The target was an antitoxin, or possibly a single domain of one. The site lay in its C-terminal half, along two helices and the loop between them.

Target sequence: MSKAPKIIPISDLRQDASGVIKRLSSSRDPLFITQRGRAAAVMVSMREYEHTQHELEILRLLARGERDIETGVGFELETVLAEADALLAERQ

Starting minibinder, 65 residues: GIDRELLEDAILYSVDRAEPGDRKKAAELAMWGLYAVVRGDPELTRILLEVGMEIIEEIEEEEAQ

The predicted pose of the binder on its target:
């Protein structure tokens, strides 16, 4: 199955930057900017950029937690769950 | 910074990638790791435990049906 990335030459950006921004914002797809037939840059919407940054933040947090468990001393899953149960009981 | 939304999304990220039948364990393990990260901040710890248990309860309700 072929994929068709959205590619525009830098001259299109130079001629109508507002139109390029509108096109970028109407899709989740990045725009690949070419210069002299070669890829020079990629543009992503702020919405897609923020989504990607949020997912990276999640992955970094989970990886940090895994490392802390593997190298930490004194943390037990049962203790964490018991604390959670106690907290919920306090809300009653 | 770390807030309720990030903690919730991190747990759900792990749950969504777990095998059926392992979703509760995935949530518990995510809570375990995140507890290590937020330990030392009582407010974030409370939020984590509340969010994690809410997700576990929802999983248990879905699996009971």
């Amino acid at each position: 199955m072929s994929k068709a990335p959205k590619i525009i030459p830098i001259s299109d950006l130079r001629q109508d930057a507002s139109g390029v921004i509108k096109r970028l914002s109407s899709s989740r797809d990045p725009l690949f900017i070419t210069q002299r037939g070669r890829a020079a840059a990629v543009m992503v919407s702020m919405r897609e950029y923020e989504h990607t940054q949020h997912e990276l933040e999640i992955l970094r947090l989970l990886a940090r937690g895994e490392r802390d468990i593997e190298t930490g001393v004194g943390f037990e899953l049962e203790t964490v769950l018991a604390e959670a149960d106690a907290l919920l009981a306090e809300r009653q | 910074g770390i807030d309720r939304e990030l903690l919730e999304d991190a747990i759900l990220y792990s749950v969504d990638r777990a095998e059926p039948g392992d979703r509760k364990k995935a949530a518990e393990l995510a809570m375990w790791g995140l507890y290590a990260v937020v330990r030392g901040d009582p407010e974030l710890t409370r939020i984590l435990l509340e969010v994690g248990m809410e997700i576990i309860e929802e999983i248990e309700e879905e699996e009971a049906q």

The first helix of the site ran from about H54 to I69 of the target, the loop included V73 to E76, and the second helix continued from L77 to R91. Leucines and isoleucines were interspersed with many acidic residues. Binder helix 1 lay against the first target helix, helix 3 lay against the second, and helix 2 reached both helices and the loop. Nothing here was measured: the structures were computed, and every effect on binding was judged from a prediction model's assessment of the interface.

## Mutant 1: W32R

W32R, in binder helix 2, was predicted to leave binding about unchanged. The tryptophan had rested against target I69, E76 and L77. Arginine kept those contacts and added a hydrogen bond to the backbone of target F75. Its long stem and flat guanidinium group apparently stood in for the ring without improving on it, so the starting design remained the running best.

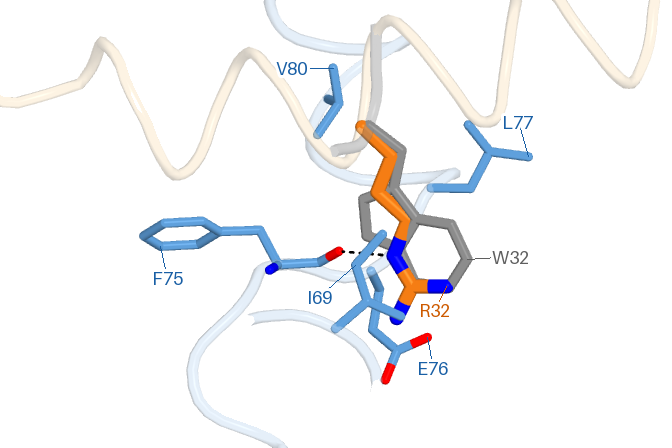
W32R beside target I69, F75, E76, L77 and V80, with the old side chain in gray, the new one in orange and target residues in blue. Here and below, any dashes link polar atoms that lie close in one sampled model; the discussion ignores those that don't recur across predictions.

## Mutant 2: E54N

In helix 3, E54N was expected to hurt binding and was dropped. The glutamate had formed a salt bridge with target R91, whereas the shorter, neutral asparagine made no lasting contact with the target. Loss of the charge pair was the likely cost.

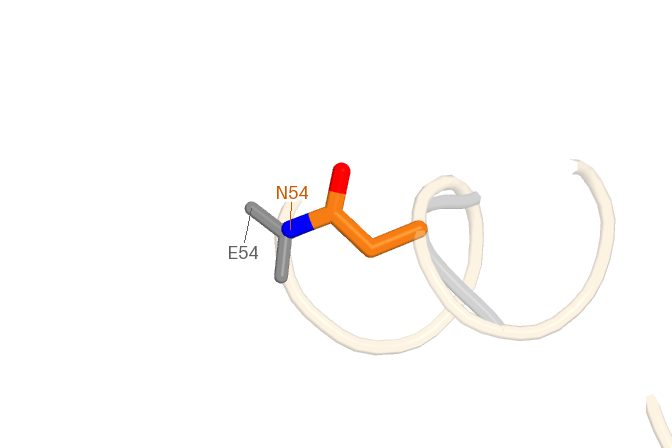
E54N, with the old binder overlaid on the new pose and no target residue near enough to draw.

## Mutant 3: W32K

W32K was predicted to destabilize the complex severely and was not kept. Where tryptophan had covered target I69, E76 and L77, no contacts could be read for lysine, because the binder could not be placed reliably. Arginine had been tolerated, so positive charge alone was an unlikely cause. The position may have needed a broad, flat group, which lysine lacks.

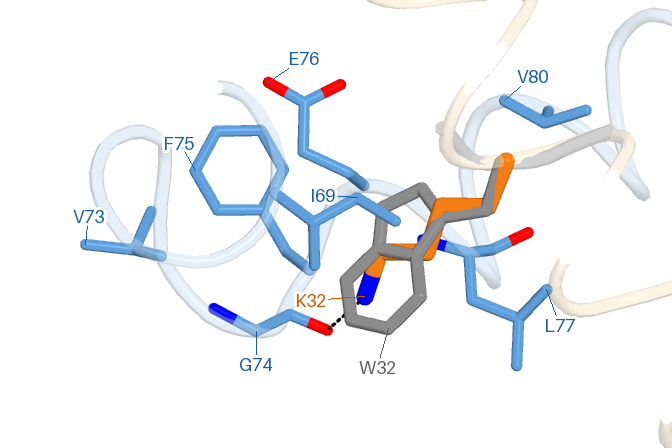
W32K among target I69, V73, G74, F75, E76, L77 and V80.

## Mutant 4: Y35W

The helix 2 edit Y35W was expected to hurt, and tyrosine stayed. The tyrosine had lain against target F75, V80 and E83 and hydrogen-bonded to E83. Tryptophan held on to F75 and V80 but lost E83, suggesting that a larger ring could not make up for a polar link to that carboxylate.

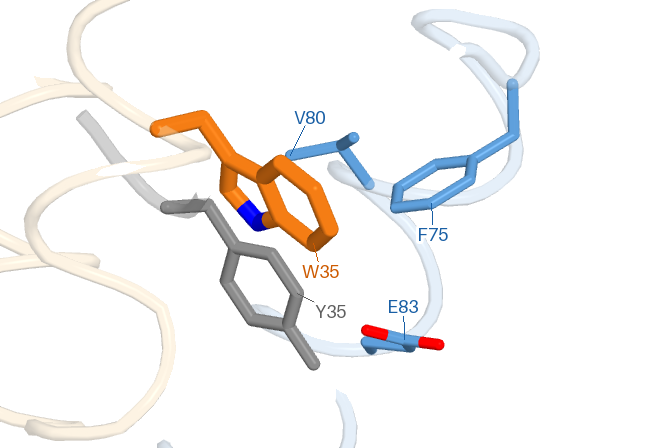
Y35W next to target F75, V80 and E83.

## Mutant 5: E28Q

E28Q, also in helix 2, was predicted to stabilize the complex, and this mutant became the running best. Glutamate and glutamine both touched target L81, so the contacts did not explain the gain. Removing a negative charge while keeping the shape plausibly suited a position beside a leucine on an acidic surface.

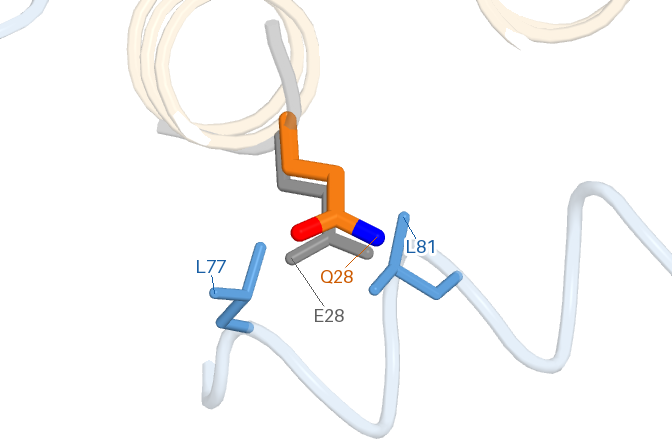
E28Q with target L77 and L81.

## Mutant 6: W32E

Made on the E28Q background, W32E was expected to hurt badly and was discarded. The tryptophan's packing against target I69, E76 and L77 gave way to a complex with no dependable arrangement. Glutamate probably offered too little surface for the hydrophobic residues, and it would have brought a negative charge near target E76.

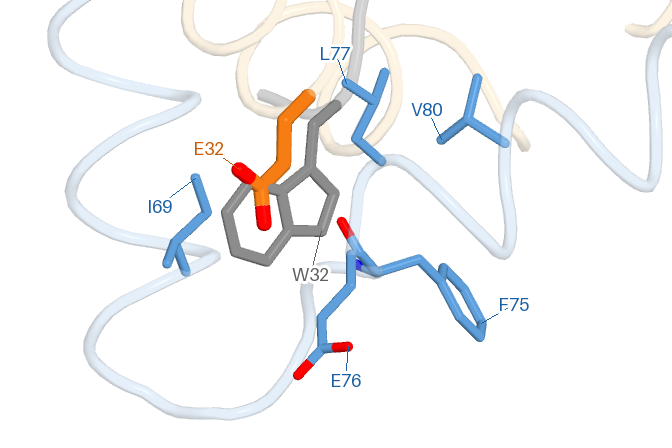
W32E alongside target I69, F75, E76, L77 and V80.

## Mutant 7: L49K

L49K, in helix 3, was predicted to destabilize the complex greatly, so leucine was retained. In the running best it had sat against target E83, A84 and L87. With lysine, the binder's placement became uncertain. A charged group was probably too costly in this largely nonpolar contact, even with target E83 nearby as a possible partner.

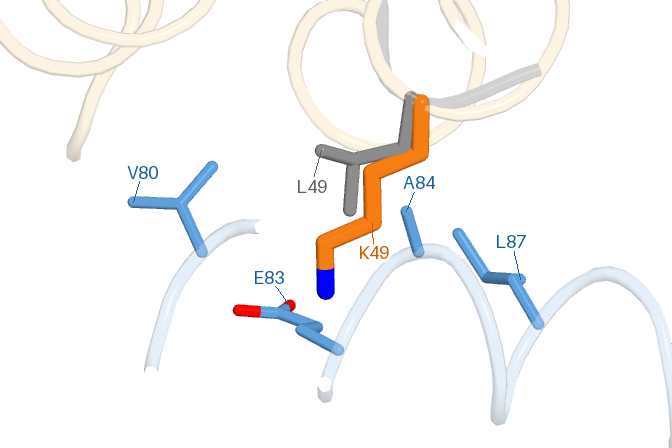
L49K overlaid on the earlier design's pose, with target V80, E83, A84 and L87.

## Mutant 8: G33K

G33K, in helix 2, was expected to help and joined E28Q in the running best. Glycine had only grazed target G65 and I69, while lysine packed against both and against E66. Its methylene groups likely filled space that glycine had left empty, and its charge suited the acidic surroundings, although no salt bridge appeared. Replacing a glycine may also have steadied the helix.

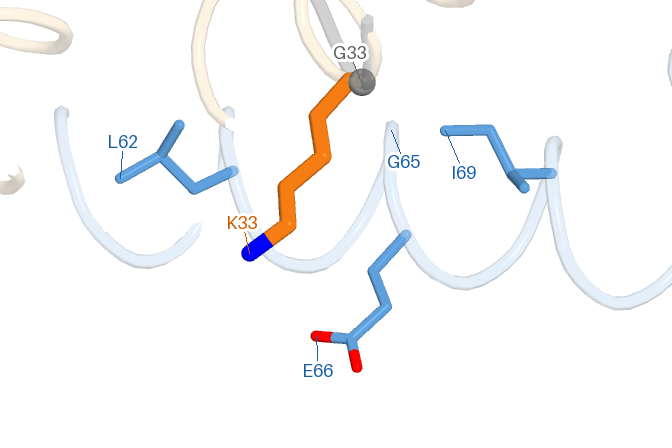
G33K facing target L62, G65, E66 and I69.

## Mutant 9: Y35R

Y35R was predicted to stabilize the complex and was carried forward with E28Q and G33K. Arginine preserved the tyrosine's contacts with target F75 and V80 and replaced the hydrogen bond to E83 with a salt bridge. Elsewhere, binder E50 took over from binder L49 in touching target L87, and binder M31 lost target L81. Taken with Y35W, this suggested that the position depended on how well it engaged target E83.

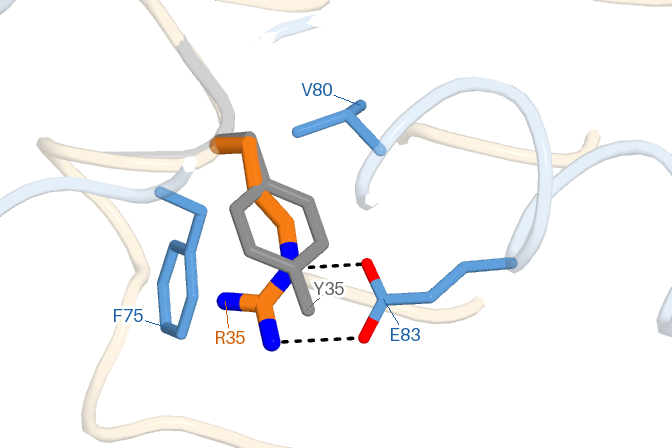
Y35R with target F75, V80 and E83.

## Mutant 10: A10Y

In helix 1, A10Y was expected to hurt and was set aside. Alanine had touched target I58, whereas tyrosine lay against L61 and L62. Binder L6 and D9 gained target I58, and binder Y13 gained target L62. However, binder L34 lost target L62, and the salt bridge from binder R17 to target E55 broke. The ring seemed too bulky to fit without shifting the helix.

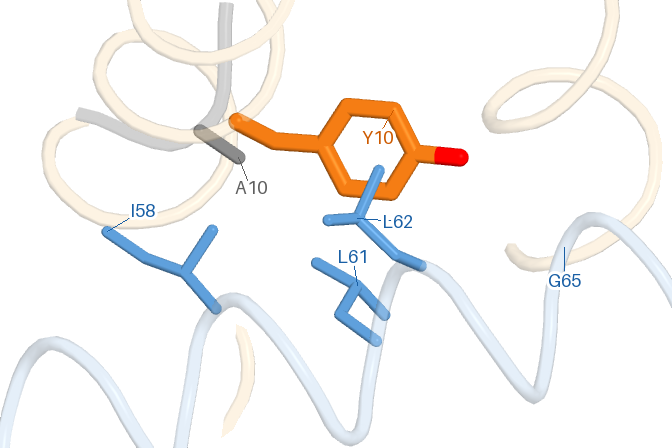
A10Y near target I58, L61, L62 and G65.

## Mutant 11: L34A

L34A, in helix 2, made little difference to predicted binding and was not adopted. Leucine had packed against target L61 and L62, and alanine only brushed L61. Binder K33 picked up target L62, and binder L6 and D9 picked up target I58. Meanwhile, binder L6 left target L61 and binder A10 left target I58. This repacking may have compensated for the missing side chain.

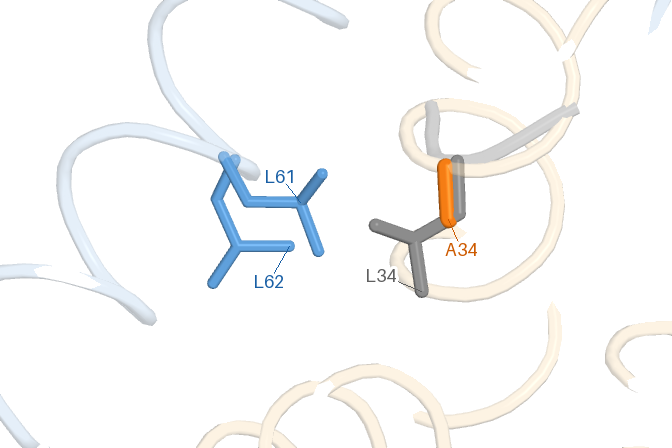
L34A beside target L61 and L62.

## Mutant 12: L49W

L49W was predicted to destabilize the complex, leaving the running best as it was. Tryptophan kept the leucine's contacts with target E83 and A84 and also reached V80 and L87, but binder R46 and E50 both lost target L87. The ring appeared to gain its contacts by crowding out its neighbors. Together with L49K, this pointed to a need for a nonpolar side chain of moderate size.

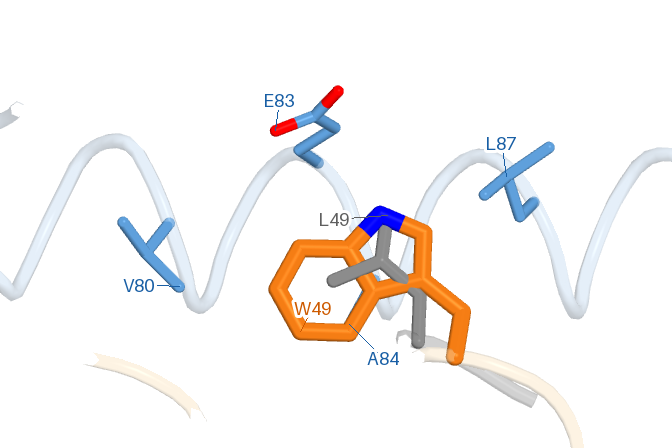
L49W against target V80, E83, A84 and L87.

## Mutant 13: E50Y

The helix 3 edit E50Y was expected neither to help nor to hurt, and glutamate stayed. Glutamate had touched only target L87, while tyrosine spread across L87, L88 and R91. The wider contact, near the end of the target chain, brought no predicted benefit, and the contacts did not show why.

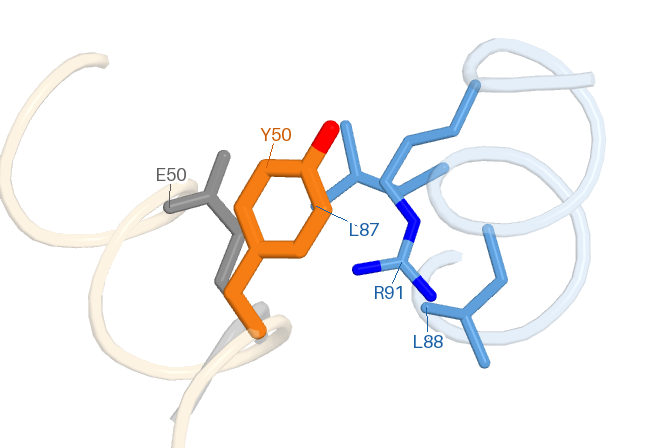
E50Y with target L87, L88 and R91.

## Mutant 14: A36F

A36F, in helix 2, was expected to hurt and was not carried forward. Alanine had made only glancing contact with target G65, D68, I69 and G74. Phenylalanine pressed against target D68, I69, V73, G74 and F75, and binder R39 lost target V73. There was probably too little room for a ring where the first target helix turned into the loop.

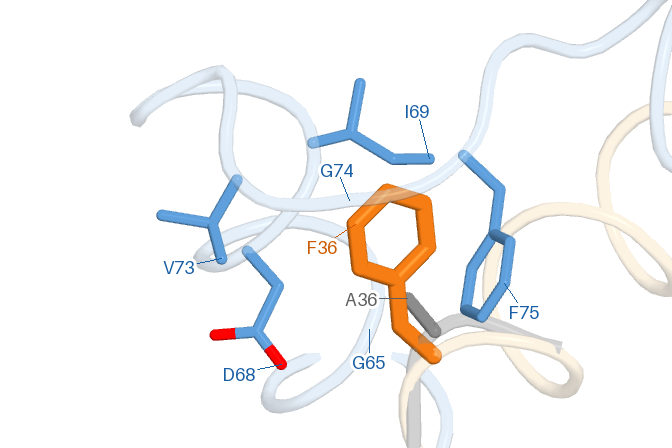
A36F among target G65, D68, I69, V73, G74 and F75.

## Mutant 15: G1R

At the binder's N-terminus, G1R left the predicted stability essentially unchanged and was not kept. Arginine, like glycine, scarcely reached target E57. The chain end was perhaps too mobile for the opposite charges to form a lasting pair.

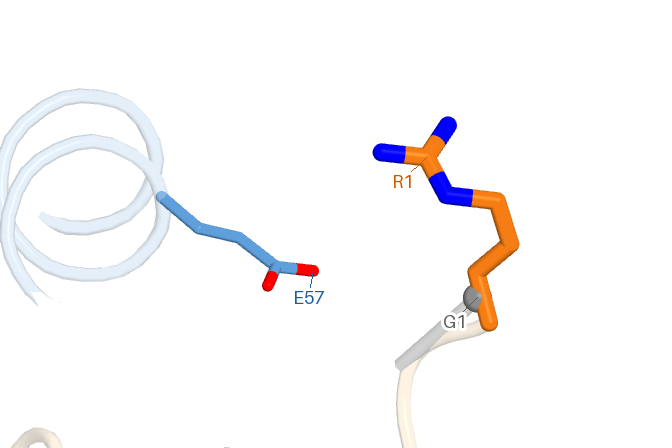
G1R near target E57.

## Mutant 16: D9L

D9L, in helix 1, was predicted to destabilize the complex and was dropped. Aspartate had rested against target H54 and hydrogen-bonded to it. Leucine lost the histidine and only skimmed target I58, which binder A10 no longer touched. The position seemed to need a polar partner for the histidine, a role that leucine could not fill.

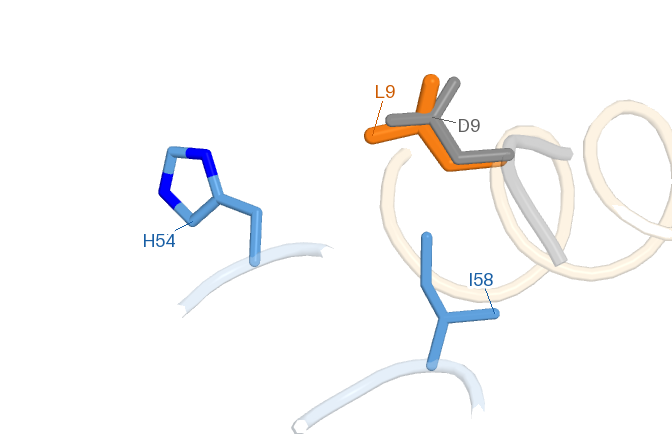
D9L with target H54 and I58.

## Mutant 17: M53I

M53I, in helix 3, was expected to be about neutral, so methionine remained. Methionine had packed against target A84 and L88, and isoleucine kept both while adding L87. Either hydrophobic side chain appeared adequate for this patch.

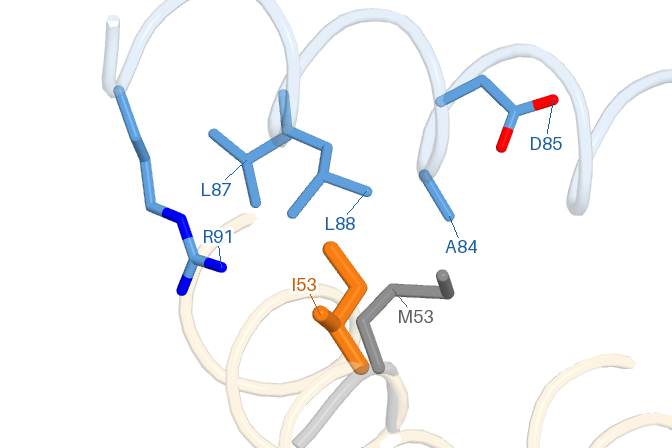
M53I beside target A84, D85, L87, L88 and R91.

## The overall best

The best design was mutant 9, which carried E28Q, G33K and Y35R, all in helix 2. It was predicted to form a far more stable complex than the starting design, and its interface was modelled with confidence.

Final sequence: GIDRELLEDAILYSVDRAEPGDRKKAAQLAMWKLRAVVRGDPELTRILLEVGMEIIEEIEEEEAQ

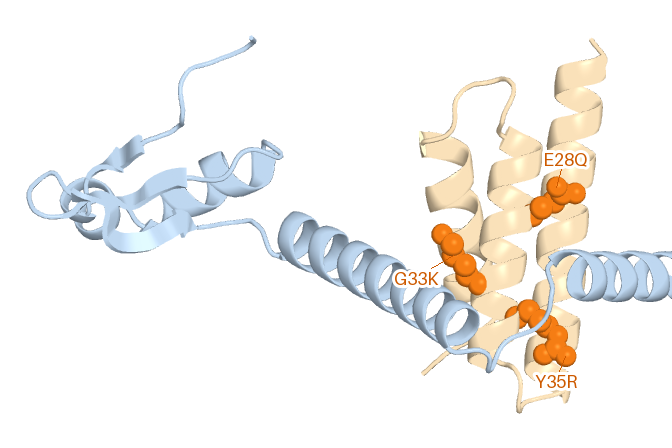
The whole final complex, with the target in pale blue, the binder in pale orange and the side chains from E28Q, G33K and Y35R as orange spheres.

## What the predictions favored

The predictions favored a binder that covered the target's hydrophobic residues while complementing its acidic ones. Each retained edit made helix 2 more positive: neutral glutamine at 28 beside target L81, lysine at 33 against target G65 and E66, and arginine at 35 paired with target E83. Placement mattered, since added positive charge did nothing at binder position 1, and lysine was strongly disfavored at 32 and 49.

For packing, binder position 32 appeared to need a long side chain with a flat end, tryptophan or arginine, against target I69, E76 and L77. On binder helix 3, the predictions favored leucine at 49 and accepted methionine or isoleucine at 53. Among polar contacts, they favored keeping binder D9 for target H54. They also preferred binder E54 to asparagine, although its initial salt bridge to target R91 was not a steady contact in the final model. Binder positions 34 and 50 tolerated the substitutions tried.

The predictions argued against glutamate at binder position 32, tryptophan at 35, and large rings at 10, 36 and 49. At those last three positions, the rings touched more of the target but cost neighboring residues their contacts, so alanine was favored at 10 and 36 and a medium-sized hydrophobic side chain at 49.